Side-chain changes in a minibinder against a PTS EIIA protein

The target is a PTS EIIA type-1 domain-containing protein from Tissierellia, or possibly one domain of it: MMLGLFKKAIKIYSPMNGNVVDITEIDDPVFSQKMVGDGVAIIPESMDVLAPMDGEITQFFETGHAFSIKNSDIEILVHVGMDTVELKGEGFTKIKKVGDTVKHGDVILKVDLRKIEELGKKIDTPIVVMDAEDKEIKKITGAATAGETVIMEVK

The starting design is a helical minibinder of 93 residues: MEEEIKELLKRVMEVEEEMIAVQEKIFVEKLMSIVGHLKKQSRKLIRALENGTMSEEELEKRFKELRRQFRLLKMLFKKKMKEKEEEEKRKNN

Structure prediction before any mutation:
């Protein structure tokens, strides 16, 4: 049966404008050691944070700094900034909520990047496939345009 | 190998109990995500061993990585709790 021989890659789109690097390159050992998941990080230049794929929002922190989207195959965590939970919601505006079905490119939250940096936090933003040990991830680094640039393909 | 993975899972759950006891959860929020990951992956390896769905070589590789991540988790938790203690001392001065 030929249909079982192909596994179509899931395309993950950049949630923000900026420069994409491998997750191992950021200065946070929890993320860089892949303890949450495997993927990339973006050094962002834009303030709308878009859904990186079609799916359902399954987690969205009350503070608004991080969310997860899940489809039938994978779950993606987007975590805006480093230690930004400590800002207790300052600089973040939630647009969607847990349970919402979204398409890639939908605005999930807004972040005031200048405020984050003024409050002493790094803006580096992990975008990781959770529980990625049995997945093949192609990482596409460099300049990215929110909602348009593919930054990972996952099989 | 099965007993070693079960022992790791037990130790991860013991650290989880210590983190649950932390009064202000914001200090351990990221570390609790790691706990969840380690628990899920440990259970996956146990099932793979029981079902014969993964080679012994791949099982060993993944188990070694889980042990490394657990050691890092313990180090980060200790560091975070030390930082919390230092912050409380400054507030009391």
């Amino acid at each position: 049966m030929m249909l079982g021989l192909f596994k179509k890659a899931i395309k993950i789109y950049s949630p923000m404008n900026g420069n994409v690097v491998d997750i191992t390159e950021i200065d946070d050992p929890v993320f860089s050691q892949k303890m949450v998941g495997d993927g990339v990080a973006i050094i962002p230049e834009s303030m709308d944070v878009l859904a990186p794929m079609d799916g359902e929002i399954t987690q969205f922190f009350e503070t608004g700094h991080a969310f997860s989207i899940k489809n039938s195959d994978i779950e993606i965590l987007v975590h805006v900034g480093m230690d930004t939970v400590e800002l207790k919601g300052e600089g973040f505006t939630k647009i969607k909520k847990v349970g919402d079905t979204v398409k890639h490119g939908d605005v999930i939250l807004k972040v005031d990047l200048r405020k984050i940096e003024e409050l002493g936090k790094k803006i580096d933003t992990p975008i990781v496939v959770m529980d990625a040990e049995d997945k093949e991830i192609k990482k596409i680094t460099g300049a990215a345009t929110a909602g348009e640039t593919v930054i990972m393909e996952v099989k | 190998m099965e007993e070693e993975i079960k022992e790791l899972l037990k130790r991860v759950m013991e650290v989880e109990e210590e983190m649950i006891a932390v009064q202000e959860k914001i200090f351990v929020e990221k570390l609790m995500s790691i706990v969840g990951h380690l628990k899920k992956q440990s259970r996956k390896l146990i099932r793979a061993l029981e079902n014969g769905t993964m080679s012994e070589e791949e099982l060993e590789k993944r188990f070694k990585e889980l042990r490394r991540q657990f050691r890092l988790l313990k180090m980060l938790f200790k560091k975070k709790m030390k930082e919390k203690e230092e912050e409380e001392k400054r507030k009391n001065n």

The site on the target has a nonpolar portion that includes Pro29, Val30, Phe31 and Val85 in helices, Met35, Val36 and Phe61 in loops, and Leu77 in a strand. Its polar residues include Gln33, His65 and His79, along with the acidic Asp28, Glu75, Asp83, Glu86, Asp131, Glu133 and Asp134.

All structures and outcomes here are computed, and none has been checked by experiment. Each round alters the best design so far and is compared with it.

1. What happens on changing lysine 30 to methionine in the binder's second helix? The starting design has no reliable placement on the target, so the lysine's partners are unknown. The variant ranks about the same, and the change is dropped. Its placement is also uncertain, leaving no contacts to show why trading a charge for a nonpolar chain matters so little.

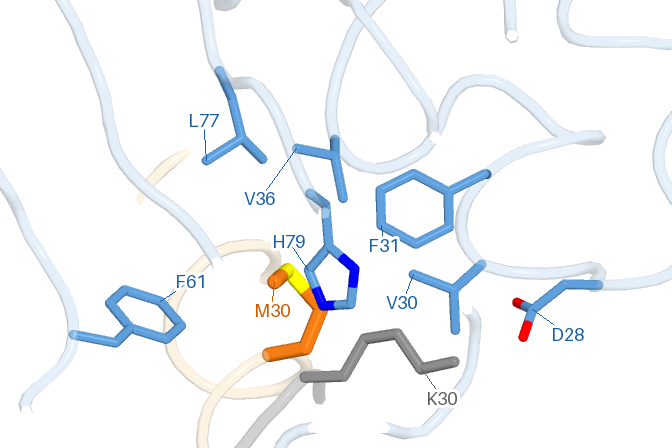
Binder lysine 30 (gray) to methionine (orange), with target residues in blue, including Asp28, Val30, Phe31 and Val36. The close-ups each come from a single predicted structure, whose polar contacts are dashed; a bond that most other predictions lack is treated as absent in the text.

2. How does the design respond to changing lysine 44 to serine, at another second-helix position with unknown partners? Predicted binding is essentially unchanged, and the starting design stays. The short serine makes no consistent contact with the target, and the result suggests that the lysine contributes little in this design.

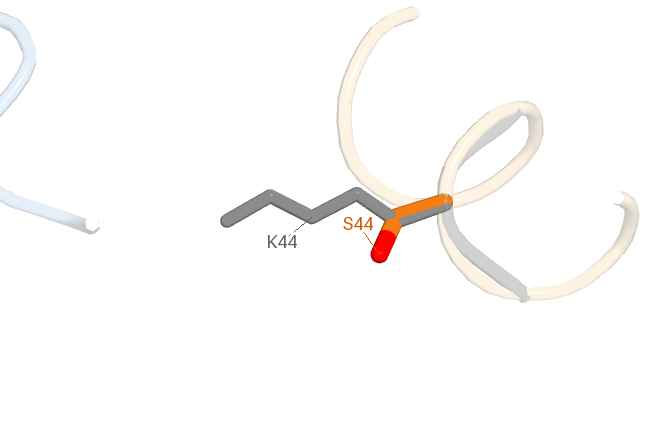
Binder lysine 44 to serine, with the old binder overlaid on the new pose and no target residue near enough to draw.

3. What follows from changing glutamate 29 to histidine together with lysine 40 to asparagine? Both lie in the binder's second helix, with no dependable contacts to go by. The pair is predicted to impair binding and is discarded. Two charges disappear at once and the placement remains unclear, so the loss cannot be assigned to either change.

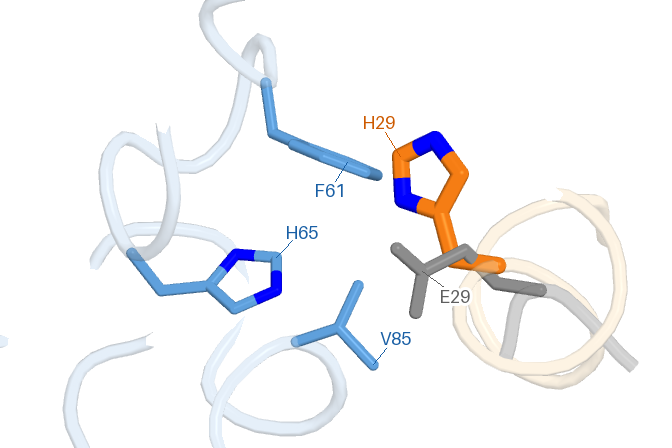
Binder glutamate 29 to histidine, near target Phe61, His65 and Val85.

4. How does the binder fare with glutamate 29 to tyrosine plus lysine 44 to histidine? Neither original second-helix residue has established partners. This variant ranks lower and is set aside. Rings replace two flexible, charged side chains, but without a trustworthy model of the complex the cause stays open, and neither change is tested alone.

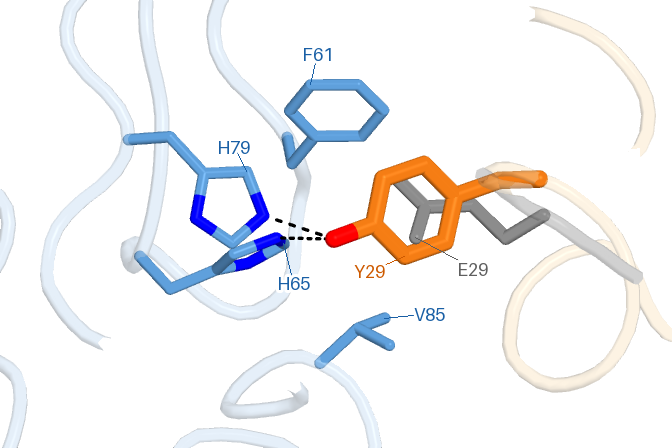
Binder glutamate 29 to tyrosine, with target Phe61, His65, His79 and Val85.

5. What is the effect of changing glutamate 3 to lysine in the binder's first helix and isoleucine 26 to glutamate in the following loop? What either original residue touches is unknown. The result is a predicted loss, and neither change is kept. One reverses a charge and the other adds a charge at a nonpolar position, but the uncertain structure cannot tell their effects apart.

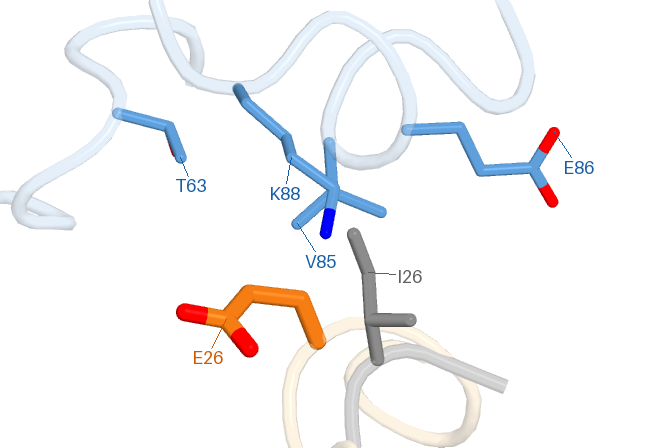
Binder isoleucine 26 to glutamate, with target Thr63, Val85, Glu86 and Lys88.

6. Does changing arginine 68 to tyrosine, in the binder's third helix, move the ranking? The arginine has no reliably modelled partner at this stage. The ranking holds about level, so the arginine remains. The variant has no settled position on the target either, and no contacts can be assigned to the new ring.

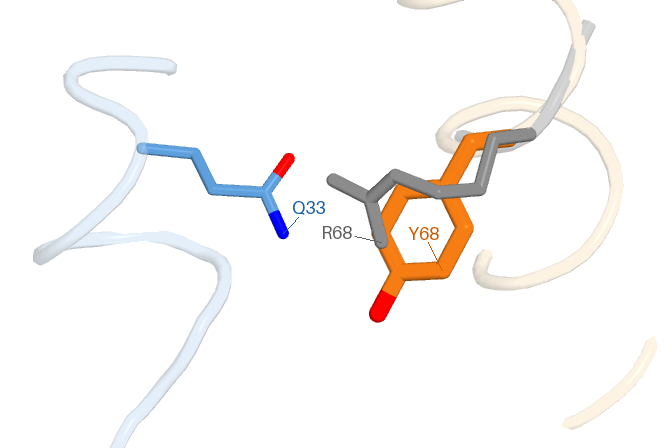
Binder arginine 68 to tyrosine near target Gln33, with the old binder overlaid on the new pose.

7. What comes of changing isoleucine 34 to tyrosine, at a position in the binder's second helix whose contacts are undetermined? The change is predicted to destabilize the complex and is dropped. A bulky aromatic ring may be hard to accommodate here, although the placement is too doubtful to show a clash.

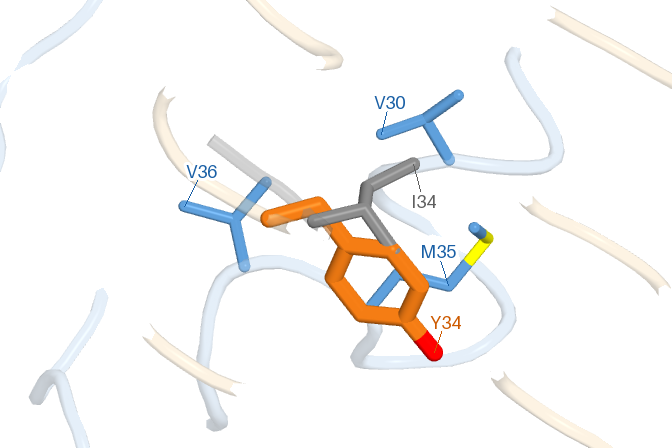
Binder isoleucine 34 to tyrosine, beside target Val30, Met35 and Val36.

8. Where does the design rank after changing lysine 61 to arginine in its third helix? The lysine's contacts are likewise unknown. There is no appreciable predicted gain or loss, and the starting design is still the best design so far. The variant cannot be placed with confidence, but a small effect is reasonable for an exchange between two long, positive side chains.

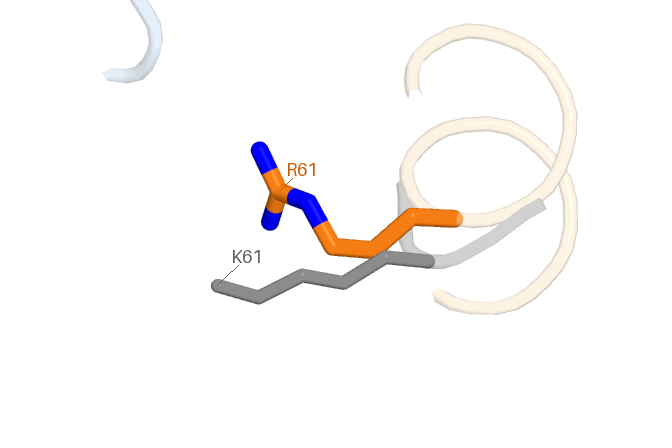
Binder lysine 61 to arginine, with no target residue close enough to show.

9. What happens when phenylalanine 27 to asparagine, in the loop before the binder's second helix, accompanies lysine 61 to arginine? Neither old residue has known partners. The pair brings a predicted gain, and both changes are carried forward. The binder now takes a well-defined position, with its Asn27 hydrogen bonding to target Glu86 and resting against it. Binder Arg61 has no lasting contact and made no difference alone in round 8, so the gain probably comes from position 27. A small amide that donates hydrogen bonds plausibly suits this acidic spot better than a phenyl ring does.

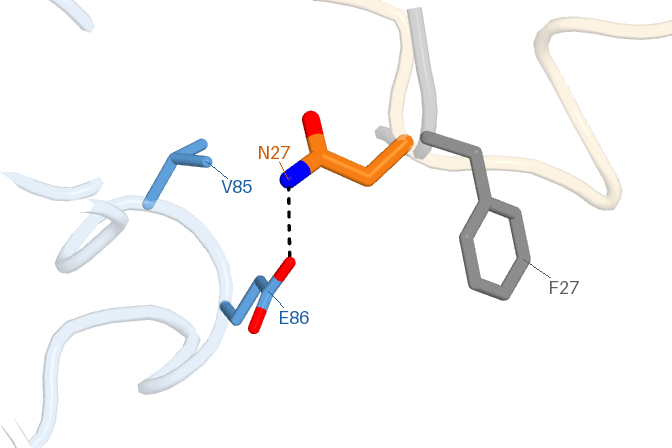
Binder phenylalanine 27 to asparagine, next to target Val85 and Glu86.

10. How does changing histidine 37 to arginine play out? This residue of the binder's second helix lies against target Met35 and hydrogen bonds to its backbone. The variant ranks about level with the best design so far, and the histidine stays. The arginine instead touches target Val36 and forms a salt bridge with target Glu133. Among other shifts, binder Arg62 gains a salt bridge to target Asp134, while binder Lys44 and Lys80 lose theirs to target Glu133 and Glu86. These exchanges may roughly cancel.

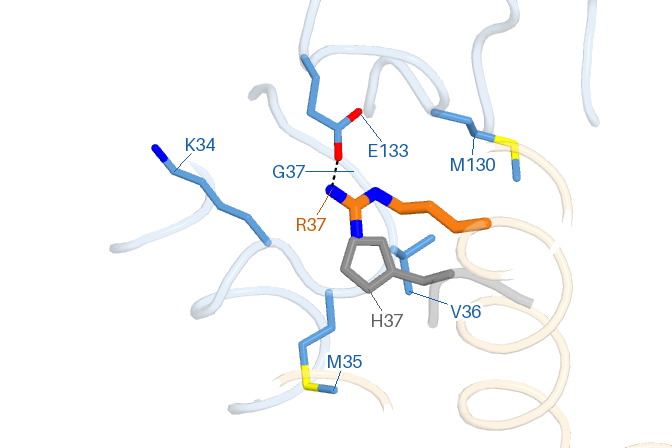
Binder histidine 37 to arginine, among target residues including Met35, Val36 and Glu133.

11. What does changing glutamate 29 to leucine do? In the binder's second helix, the glutamate nestles against target Phe61, His65 and Val85 and hydrogen bonds to target His65 and His79. The predicted loss is large, and the change is rejected. The binder no longer has a reliable placement. Leucine offers nonpolar surface but cannot accept hydrogen bonds through its side chain, so the carboxylate's links to the two histidines probably anchor the complex. The losses in rounds 3 and 4 agree with this reading, though each involves a second change.

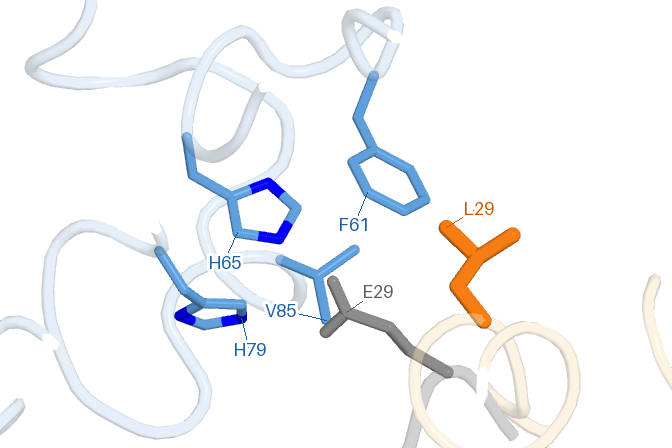
Binder glutamate 29 to leucine, with target Phe61, His65, His79 and Val85.

12. What results from changing serine 33 to leucine, where the binder's second helix only grazes target Met35 and Val36? The change is predicted to improve binding greatly and is kept. Binder Leu33 packs against target Val36 and Leu77, probably filling nonpolar space that serine leaves open. Elsewhere, binder Lys30 meets target Phe31, and binder Lys40 and Arg62 form salt bridges with target Glu75 and Asp134. The bridges from binder Lys44 and Lys80 to target Glu133 and Glu86 are lost.

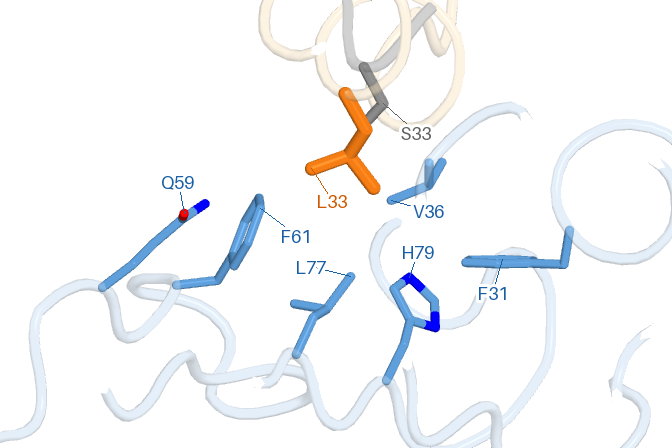
Binder serine 33 to leucine, with target residues including Phe31, Val36, Phe61 and Leu77.

13. How does the complex respond to changing isoleucine 34 to serine? The isoleucine, in the binder's second helix, rests on target Val30 and Met35. The variant ranks far higher and becomes the best design so far. Serine keeps contact with target Met35 and adds a hydrogen bond to its backbone. Binder Asn27 gains a hydrogen bond to target Asp83, and binder Lys30 and His37 settle against target Asp28 and Val36, while binder Glu29 loses its packing against the two target histidines but keeps its hydrogen bonds. A small polar side chain may let the helix seat better, which would also fit the loss with tyrosine in round 7.

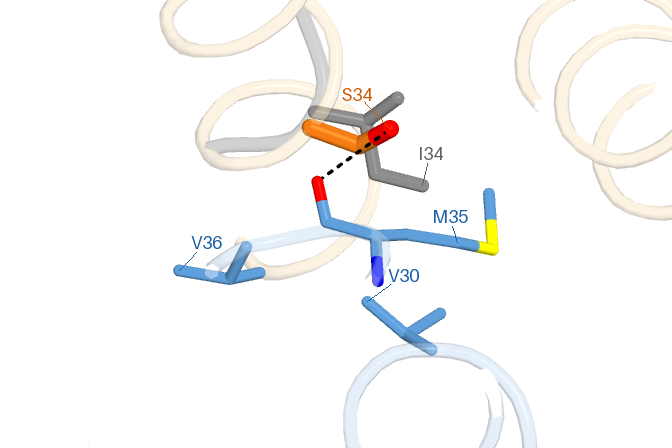
Binder isoleucine 34 to serine, beside target Val30, Met35 and Val36.

14. Does changing glutamine 41 to asparagine matter? From the binder's second helix, the glutamine touches target Glu133 and hydrogen bonds to it. The predicted stability of the complex is much the same, and glutamine is retained. The shorter amide still touches target Glu133 without the hydrogen bond, and binder Glu29 regains packing against target His65. The missing bond seems to be worth little, perhaps because water can replace it.

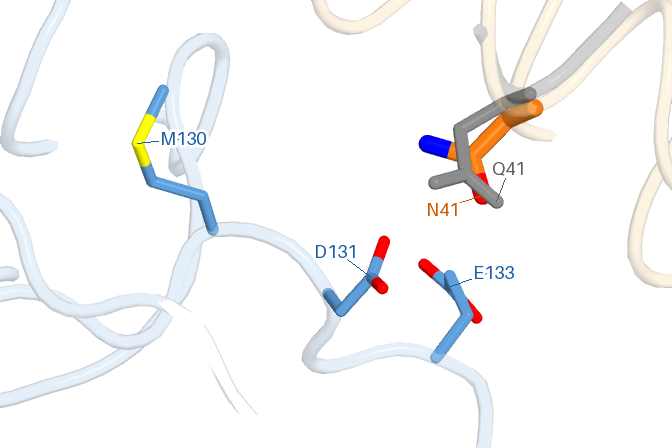
Binder glutamine 41 to asparagine, near target Met130, Asp131 and Glu133.

15. What follows from changing lysine 44 to tyrosine, given that this second-helix lysine now forms a salt bridge with target Asp134? The two designs rank about equally, so the lysine stays. The ring lies against target Glu133 and Asp134. Binder Arg62 loses its packing and salt bridge with those residues, and binder Gln69 replaces binder Arg68 in bonding to the backbone of target Gln33. New packing may offset the lost charge pairs, though the neutral result with serine in round 2 suggests that this position is simply tolerant.

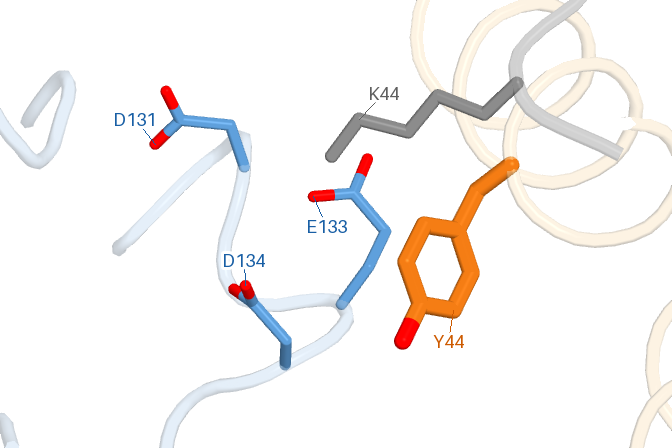
Binder lysine 44 to tyrosine, with target Asp131, Glu133 and Asp134.

16. What is the effect of changing leucine 49 to alanine, at a position in the binder's second helix with no persistent target contact? Predicted binding stays about where it was, and the change is not adopted. Alanine makes no regular contact either, which probably explains why trimming this side chain has so little effect.

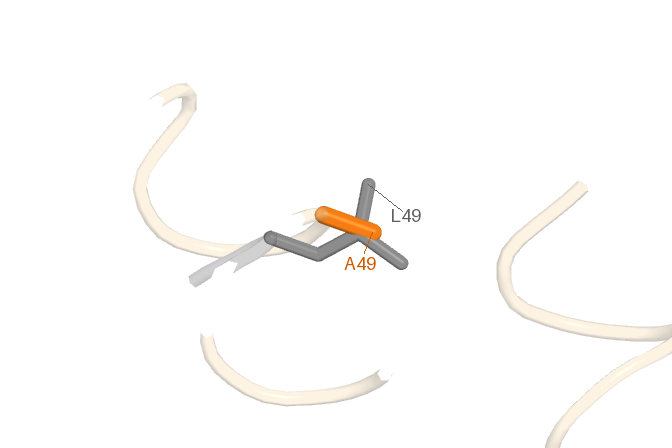
Binder leucine 49 to alanine, with no target residue within drawing range.

17. How does the design fare on changing arginine 68 to lysine? The arginine, in the binder's third helix, hydrogen bonds to both the backbone and the side chain of target Gln33. The ranking is essentially unmoved, and arginine is kept. Lysine holds no stable contact with the target, while binder Glu29 regains packing against target His79. Together with the neutral tyrosine in round 6, this suggests that the arginine's bonds are dispensable.

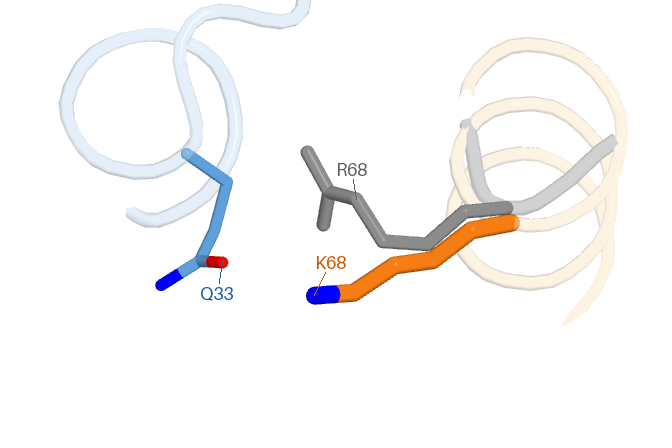
Binder arginine 68 to lysine, near target Gln33.

The best design overall comes from round 13 and ranks far higher than the start. It carries phenylalanine 27 to asparagine, serine 33 to leucine, isoleucine 34 to serine and lysine 61 to arginine, and its interface is predicted with confidence.

Its sequence is: MEEEIKELLKRVMEVEEEMIAVQEKINVEKLMLSVGHLKKQSRKLIRALENGTMSEEELERRFKELRRQFRLLKMLFKKKMKEKEEEEKRKNN

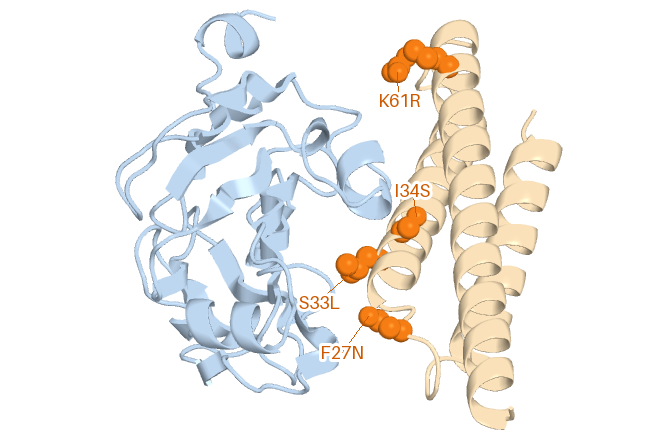
The whole final complex, with the target in pale blue, the binder in pale orange and the side chains that differ from the start as orange spheres.

Against this target, the predictions favor an interface carried by the binder's second helix and the loop before it. They prefer a small hydrogen-bond donor at binder position 27 for target Asp83 and Glu86, and a glutamate at 29 for target His65 and His79. Binder position 33 does best with a nonpolar side chain against target Val36, and position 34 with a small polar one that reaches the backbone of target Met35.

Around this center, binder Lys30 and Lys40 pair with target acids, and binder Leu72, Leu73 and Leu76 cover target Met35, although no round tests those leucines. Binder positions 37, 41, 44 and 68 tolerate the single changes tried, so a modelled hydrogen bond or salt bridge need not be essential. The predictions argue against replacing binder Glu29, keeping phenylalanine at 27, leaving a small serine at 33, or placing a bulky side chain at 34.